Designing a nanobody against bacterial peptide deformylase

The nanobody covers a patch of strands and loops on peptide deformylase where exposed isoleucines and prolines lie beside arginines and other polar residues.

Target sequence: MMPLSYFGSEVLRQPAQPVIKVSAEIKKLIEEMFETNKAANGVGLAAPQVGVGKRVVIIDLSHTGIEPFALVNPILIRGRGSAEDSEGCLSLPGIFLPVPRFEKISVRARDEKGRSIVIDAEGFLARVIQHELDHLDGKLFIDRVEDKEAVERELLALKDRLAQIALTGKWEQDDE

Starting nanobody: EVQLVESGGGLVQAGGSLRLSCVASGIDFDLYMMAWYRQPPGNERDWVATITPYSPIYADSVKGRFTVSRDNAKNTLYLQMNSLEPEDTATYYCWDDMGEIWGQGTLVTVSS

Predicted structure:
């Protein structure tokens, strides 16, 4: 289990570096990312969100019957259509705002065993993948929200939540 | 067989410019993530820039000074280096994700 990086952390705004080889170290990172994501009830996680500036993401939509998977050095090859829907992020707890994304995408990557793969995705899966790929370029979903006043309001409220996390290590713990 | 050949290195005064080339053969050039790295004398290889089909990404130390681009018709990756500083002295390598290979490198020396 790895600690999450929250909004304001430098690593979330830096471009992630390519993975040269899917080594034992990268496989261990992927395993820990899955554990961290599951404990946080997330549907996806990018390595910058656990403080690692490498181009690795994981997707876990297992509640829908899809096997969890990792993408190493992913590249968005093609996107089609446009849909707007609510997104949130483990690194910006409590914020949910509408974000436009491609409806259908194709992504080329390496899997967790280092094999070349191509994934065609649509709908919610496509949305989650695009969200995680943005993290690799130092982009956050709020960067894509059109209503900038709503972003400002939500970020102000987030400041209080992050201060609580910093003081207690938790955001909702009862002191009693 | 996949091969990458860098060229265009040399000696340049601080403030000068160089353009590096990396010619790729044996791959579908326009479908791969490619990158430039550099190795200063006596140091580890450092990331410089990455190119994807949509946009380039740069290390903070070179942002605004270096530009990565490619010419798919020539299977060539470029690194335009402007406003060179002595700290940019290094052997520059290109790297290809699909082949997981490096070129042989081209030496850039920036004199003060």
């Amino acid at each position: 289990m790895m600690p999450l990086s929250y909004f304001g952390s430098e690593v979330l705004r830096q471009p992630a570096q390519p993975v040269i080889k899917v080594s034992a170290e990268i496989k261990k990172l992927i395993e820990e990312m899955f554990e961290t994501n599951k404990a946080a009830n997330g549907v996806g996680l990018a390595a910058p969100q656990v403080g690692v500036g490498k181009r690795v993401v994981i997707i876990d939509l297992s509640h829908t019957g899809i096997e969890p998977f990792a993408l190493v050095n992913p590249i968005l090859i093609r996107g089609r259509g446009s849909a707007e829907d609510s997104e949130g992020c483990l690194s910006l707890p409590g914020i949910f705002l509408p974000v436009p994304r491609f409806e259908k995408i194709s992504v080329r990557a390496r899997d967790e065993k280092g094999r070349s793969i191509v994934i065609d995705a649509e709908g919610f899966l496509a949305r989650v993948i695009q969200h995680e790929l943005d993290h690799l370029d130092g982009k956050l979903f709020i960067d894509r929200v059109e209503d900038k006043e709503a972003v400002e309001r939500e970020l102000l409220a987030l400041k209080d939540r992050l201060a609580q996390i910093a003081l207690t290590g938790k955001w909702e713990q009862d002191d009693e | 067989e996949v091969q990458l050949v860098e060229s265009g290195g040399g000696l340049v005064q601080a403030g000068g410019s160089l353009r590096l080339s990396c010619v790729a053969s044996g791959i579908d050039f326009d479908l791969y993530m490619m990158a430039w790295y550099r190795q200063p004398p006596g140091n580890e290889r450092d990331w410089v820039a990455t190119i994807t089909p949509y946009s380039p990404i740069y290390a903070d130390s070179v942002k605004g000074r270096f530009t990565v681009s490619r010419d798919n018709a020539k299977n060539t990756l470029y690194l335009q280096m402007n406003s060179l500083e002595p700290e940019d002295t290094a052997t520059y390598y290109c790297w290809d994700d699909m082949g997981e290979i490096w070129g042989q490198g081209t030496l850039v020396t920036v004199s003060s």

All structures and binding outcomes here are computed, not measured. Numbering runs sequentially along each chain rather than by an antibody scheme, and residues are the nanobody's unless marked as the target's.

1. Problem: What is the expected effect of M33S with M98Q? Solution: Binding is expected to diminish, so the starting design stays. In CDR1, M33 rests against target P18, R55, N73 and I75, while the backbone of M98 in CDR3 hydrogen-bonds to target R110. The variant has no reliable placement, perhaps because serine is too small to fill the space M33 leaves.

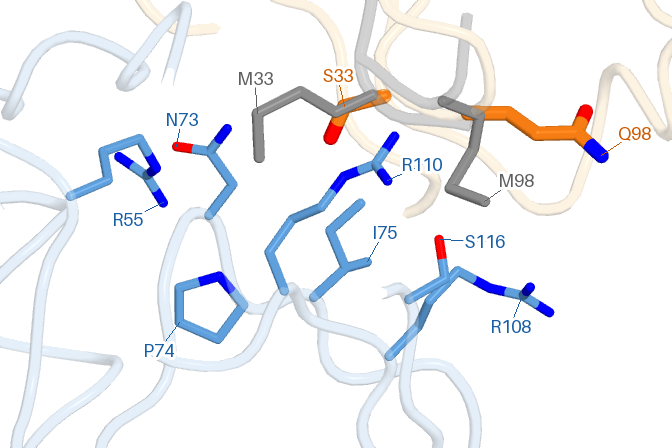
M33S and M98Q near target N73, I75 and R110, with old side chains gray, new ones orange and target residues blue. In every panel, a dashed line is a polar contact in that particular model; some don't hold up in repeat predictions, and the text doesn't count them.

2. Problem: Does the S55T, M98Y variant hold on as well as before? Solution: Yes, it is predicted to hold better, and becomes the best design so far. Position 55 in CDR2 makes no lasting contact with either side chain, and Y98 keeps the backbone bond to target R110. The contacts do not explain the gain.

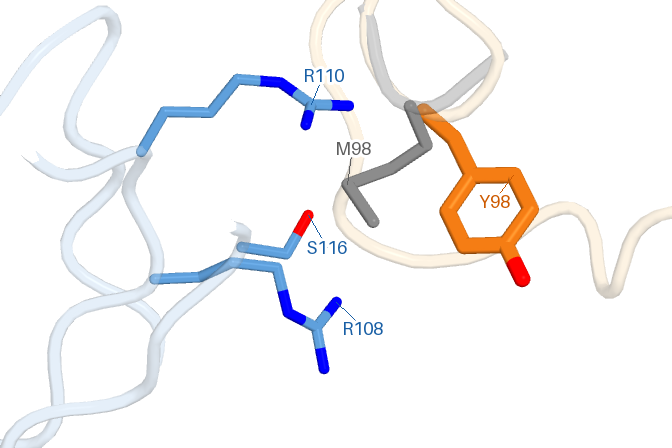
M98Y beside target R108, R110 and S116.

3. Problem: Would I regret ordering T50V with Y54K? Solution: Probably; predicted binding gets far worse, and both CDR2 mutations are dropped. Valine meets target P18 as threonine does, but K54 loses the tyrosine's hydrogen bond to the backbone of target I77 and finds no stable replacement. That loss seems the likelier cause.

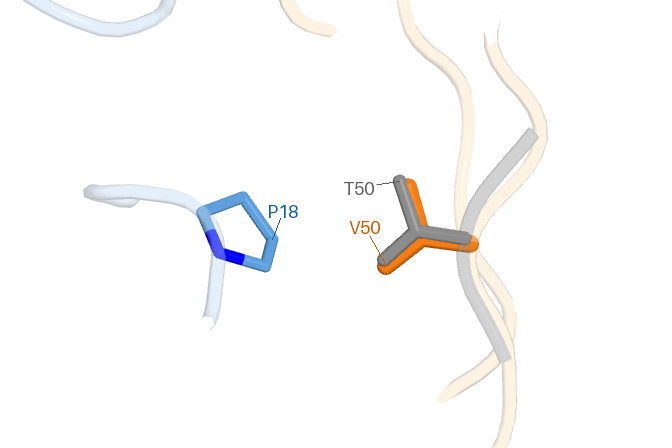
T50V beside target P18.

4. Problem: How should Y32H, T50D and Y54R affect binding? Solution: It is expected to fall sharply, so none is kept. The original residues touch target R108, P18 and I77, respectively, whereas the variant cannot be placed with confidence. Setting a charge against nonpolar proline may be part of the cost.

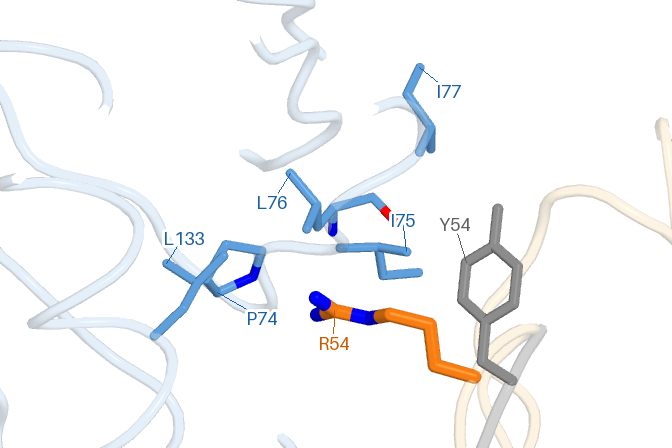
Y54R overlaid on the earlier design's pose, near target I75, L76 and I77.

5. Problem: Does the nanobody keep its grip with D30S, P53L and Y98Q? Solution: Yes, about as well in the prediction, and the round 2 design stays. Position 30 in CDR1 has no steady partner either way, and position 53 in CDR2 trades target I75 for neighbouring I77. Q98 retains the bond to target R110, plausibly because a backbone bond needs no particular side chain.

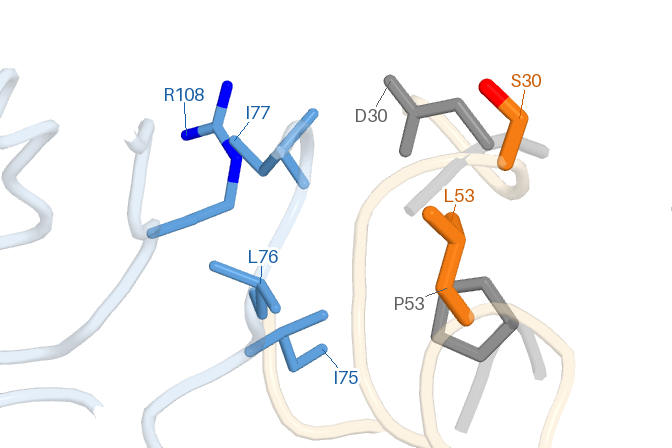
P53L and D30S with target I75, I77 and R108.

6. Problem: Would I be sorry to order M33F, P53G and Y58W? Solution: Probably; modelled binding worsens, and they are set aside. F33 loses methionine's contact with target I75, which G53, lacking proline's ring, now only grazes. Position 58 in CDR2 still just brushes target P15. Poorer coverage of the isoleucine may explain the decline.

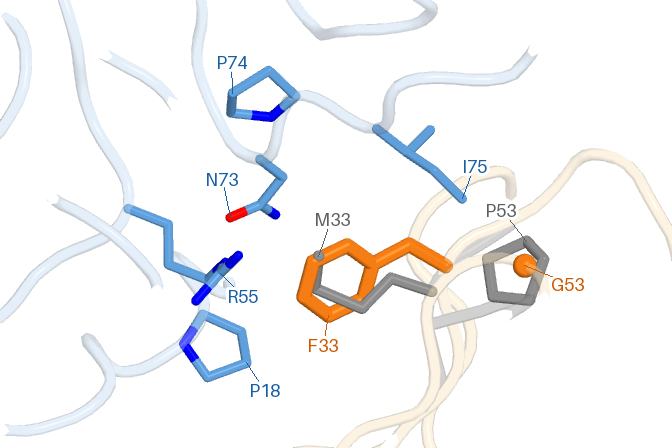
M33F and P53G with target P18, R55, N73 and I75.

7. Problem: What should D30A with D97P do to binding? Solution: It is expected to weaken greatly, so neither goes forward. D30 has no regular partner, but D97 in CDR3 hydrogen-bonds to target N73 and holds target R110 through a salt bridge and a backbone hydrogen bond. Proline removes the charge and constrains the backbone, which may be why no dependable pose emerges.

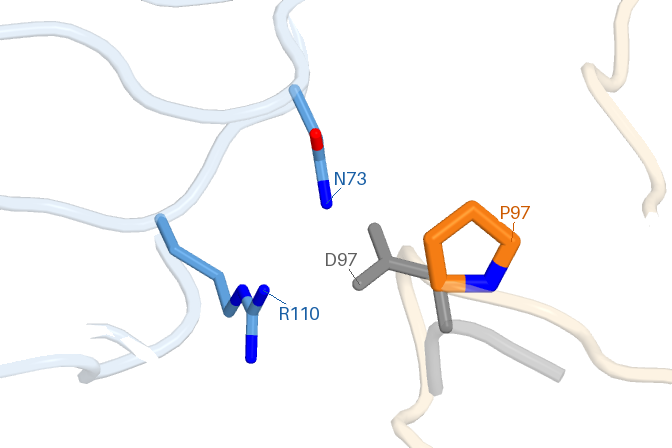
D97P beside target N73 and R110.

8. Problem: Does the L31F, T50R, D97R variant hold on as well? Solution: No, its predicted hold is far weaker, and it is discarded. Beforehand, L31 in CDR1 lies against target I77, T50 against target P18, and D97 pairs with target R110. The new pose is uncertain, but an arginine at 97 would plausibly repel that partner.

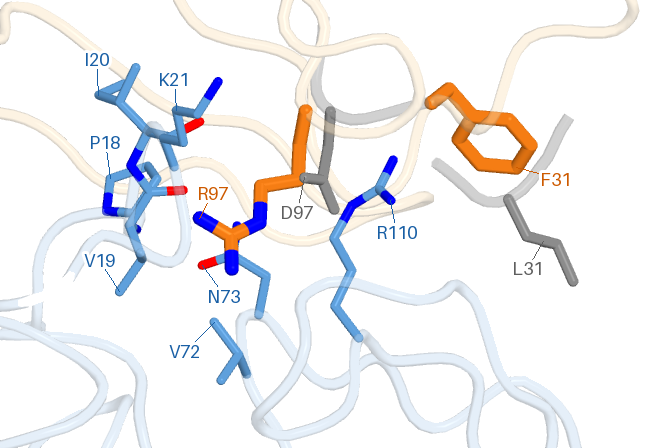
D97R and L31F overlaid on the earlier design's pose, with target I20, N73 and R110.

9. Problem: Are D30E, M33E and Y58F an order I would regret? Solution: Probably; computed binding drops steeply, and none is retained. D30 and Y58 have little contact to lose, so suspicion falls on putting a charge where M33 meets nonpolar target P18 and I75. No trustworthy pose is available to check this.

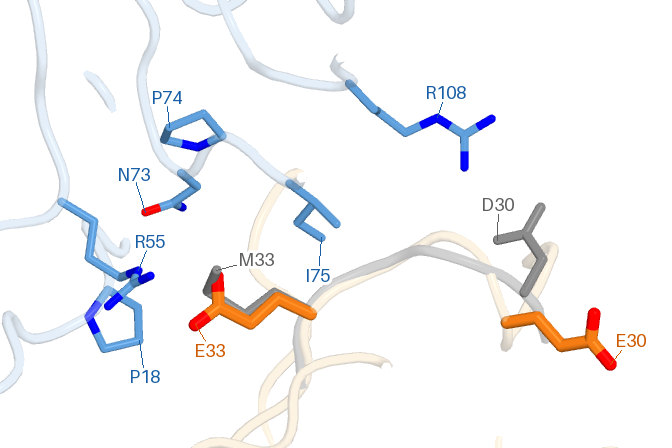
M33E and D30E overlaid on the earlier design's pose, with target P18, R55, I75 and R108.

10. Problem: What is the expected effect of L31D, M33L and I57N? Solution: Binding is expected to improve greatly, making this the best design so far. D31 stays against target I77 and adds a backbone hydrogen bond to target R108. L33 preserves methionine's contacts. In CDR2, N57 still meets target P15, and its amide adds a hydrogen bond to target D137. T52 also settles onto target I75. Added polar bonds with packing preserved may explain the gain, though no mutation can be credited alone.

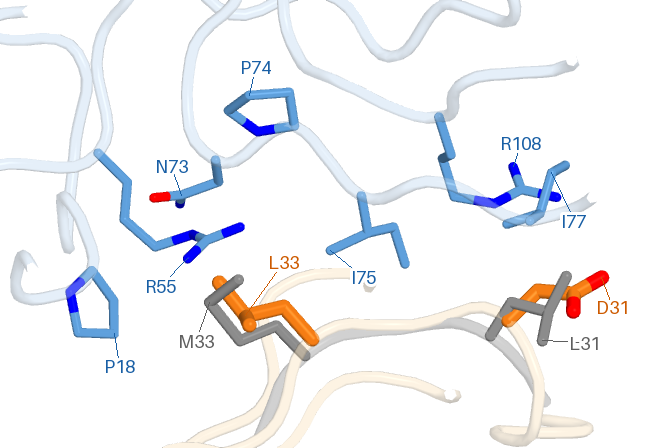
M33L and L31D with target P18, I75, I77 and R108.

11. Problem: Is the hold as good with Y32R, Y54D and D97N? Solution: No, it is predicted to loosen, so the round 10 design stays. In CDR1, Y32 leans on and hydrogen-bonds to target R108, whereas R32 brings a like charge close. D54 gives up the ring's packing against target L76 and I77. N97 keeps the hydrogen bonds but loses the salt bridge to target R110. Any of these could outweigh Y98's new contact with target S116.

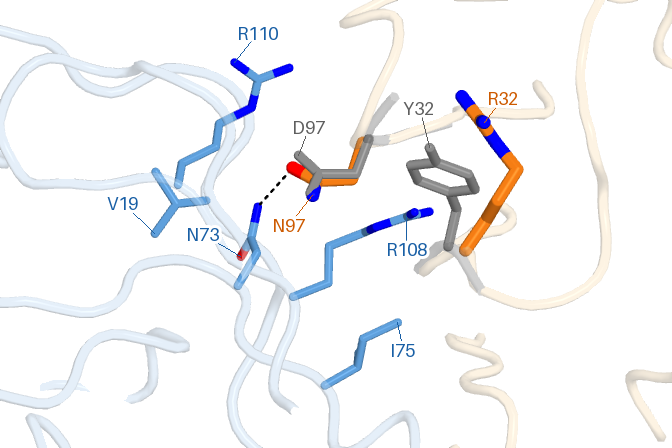
D97N and Y32R with target N73, R108 and R110.

12. Problem: Would I regret ordering F29I, Y32D and Y54F? Solution: No, predicted binding improves, and all three carry forward. D32 replaces tyrosine's contacts with a salt bridge to target R108, a plausible source of the gain. F54 still covers target L76 and I77, suggesting the hydroxyl is dispensable. Position 29 in CDR1 remains without steady contact. Elsewhere, L33 loses touch with target P18, and W95 with target V19.

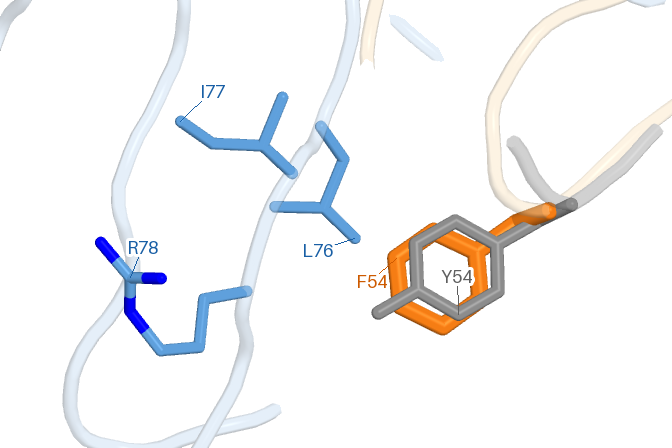
Y54F beside target L76, I77 and R78.

13. Problem: How should A35Q with Y58S change binding? Solution: A large loss is expected, and both are dropped. A35 in CDR1 only skims target P18, as Y58 does target P15, and the variant's placement is unresolved. Glutamine might crowd the interface, but such faint contacts explain little.

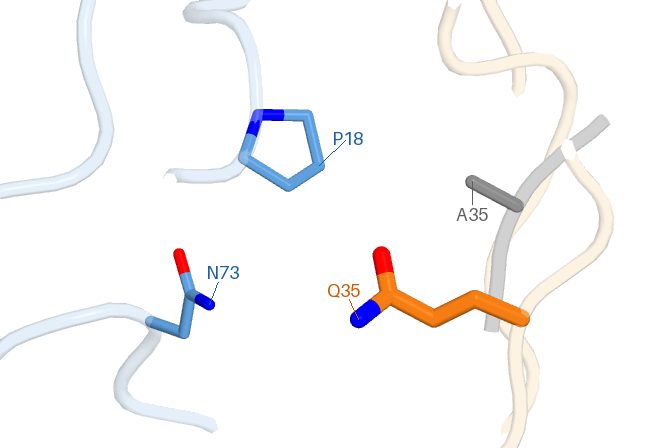
A35Q near target P18 and N73.

14. Problem: Does the D32P, T55N variant grip as well as before? Solution: No, far less well in the model, so the round 12 design stays. P32 forfeits the salt bridge and hardly reaches target I75 or R108. T55 by now rests on target D137, which N55 only brushes. Both losses may contribute.

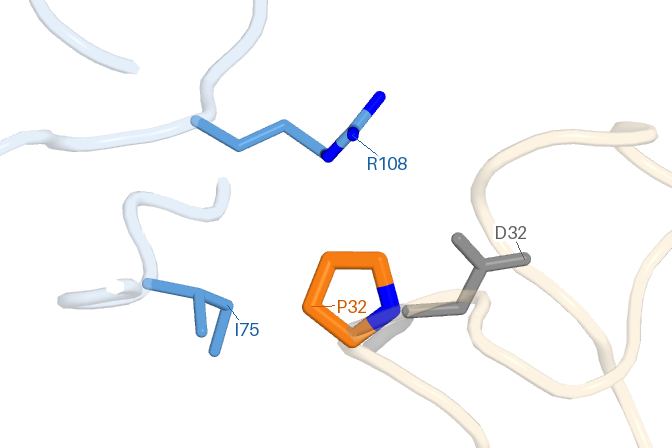
D32P beside target I75 and R108.

15. Problem: Would ordering D32E, L33H and N57I bring regret? Solution: Probably; predicted binding is much worse, and none is adopted. There is no convincing pose, but isoleucine cannot make N57's hydrogen bond to target D137, and histidine may fit target I75 less well than leucine. E32 keeps the charge that pairs with target R108, though on a longer side chain.

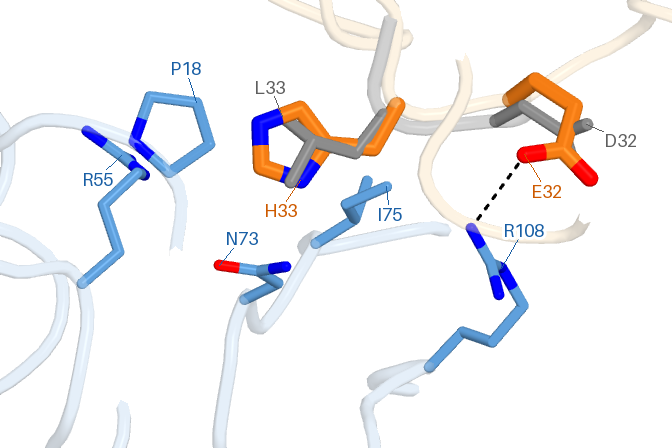
L33H and D32E with target R55, N73, I75 and R108.

The overall best is the round 12 design, predicted to bind far better than the start, with a confidently modelled interface. It carries F29I, L31D, Y32D, M33L, Y54F, S55T, I57N and M98Y.

Final nanobody: EVQLVESGGGLVQAGGSLRLSCVASGIDIDDDLMAWYRQPPGNERDWVATITPFTPNYADSVKGRFTVSRDNAKNTLYLQMNSLEPEDTATYYCWDDYGEIWGQGTLVTVSS

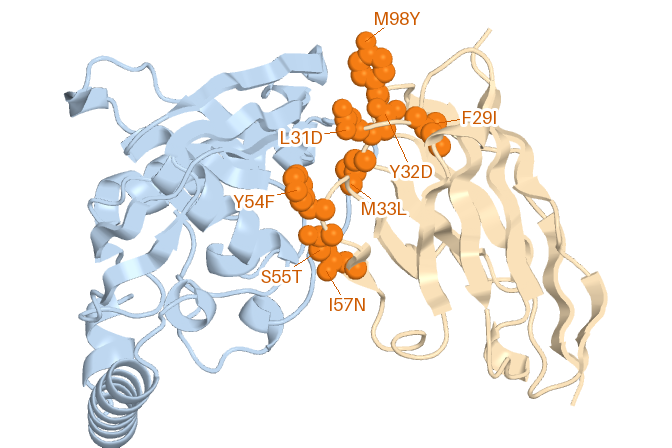
The final complex, with the target pale blue, the nanobody pale orange and side chains that differ from the start as orange spheres.

The predictions favor acidic side chains facing the target's arginines: D32 at target R108, and D97 and E100 at target R110. They favor nonpolar cover nearby, with leucine at 33 against target I75 and an aromatic ring at 54 over target L76 and I77. N57 supplies a hydrogen bond to target D137, while the unchanged Y37, W95 and W102 surround target I20.

Because mutations always come in groups, individual preferences remain inferences. The predictions disfavor variants that replace T50 or D97, put arginine or proline at 32, place a charge at 54, or give 33 a polar or aromatic side chain.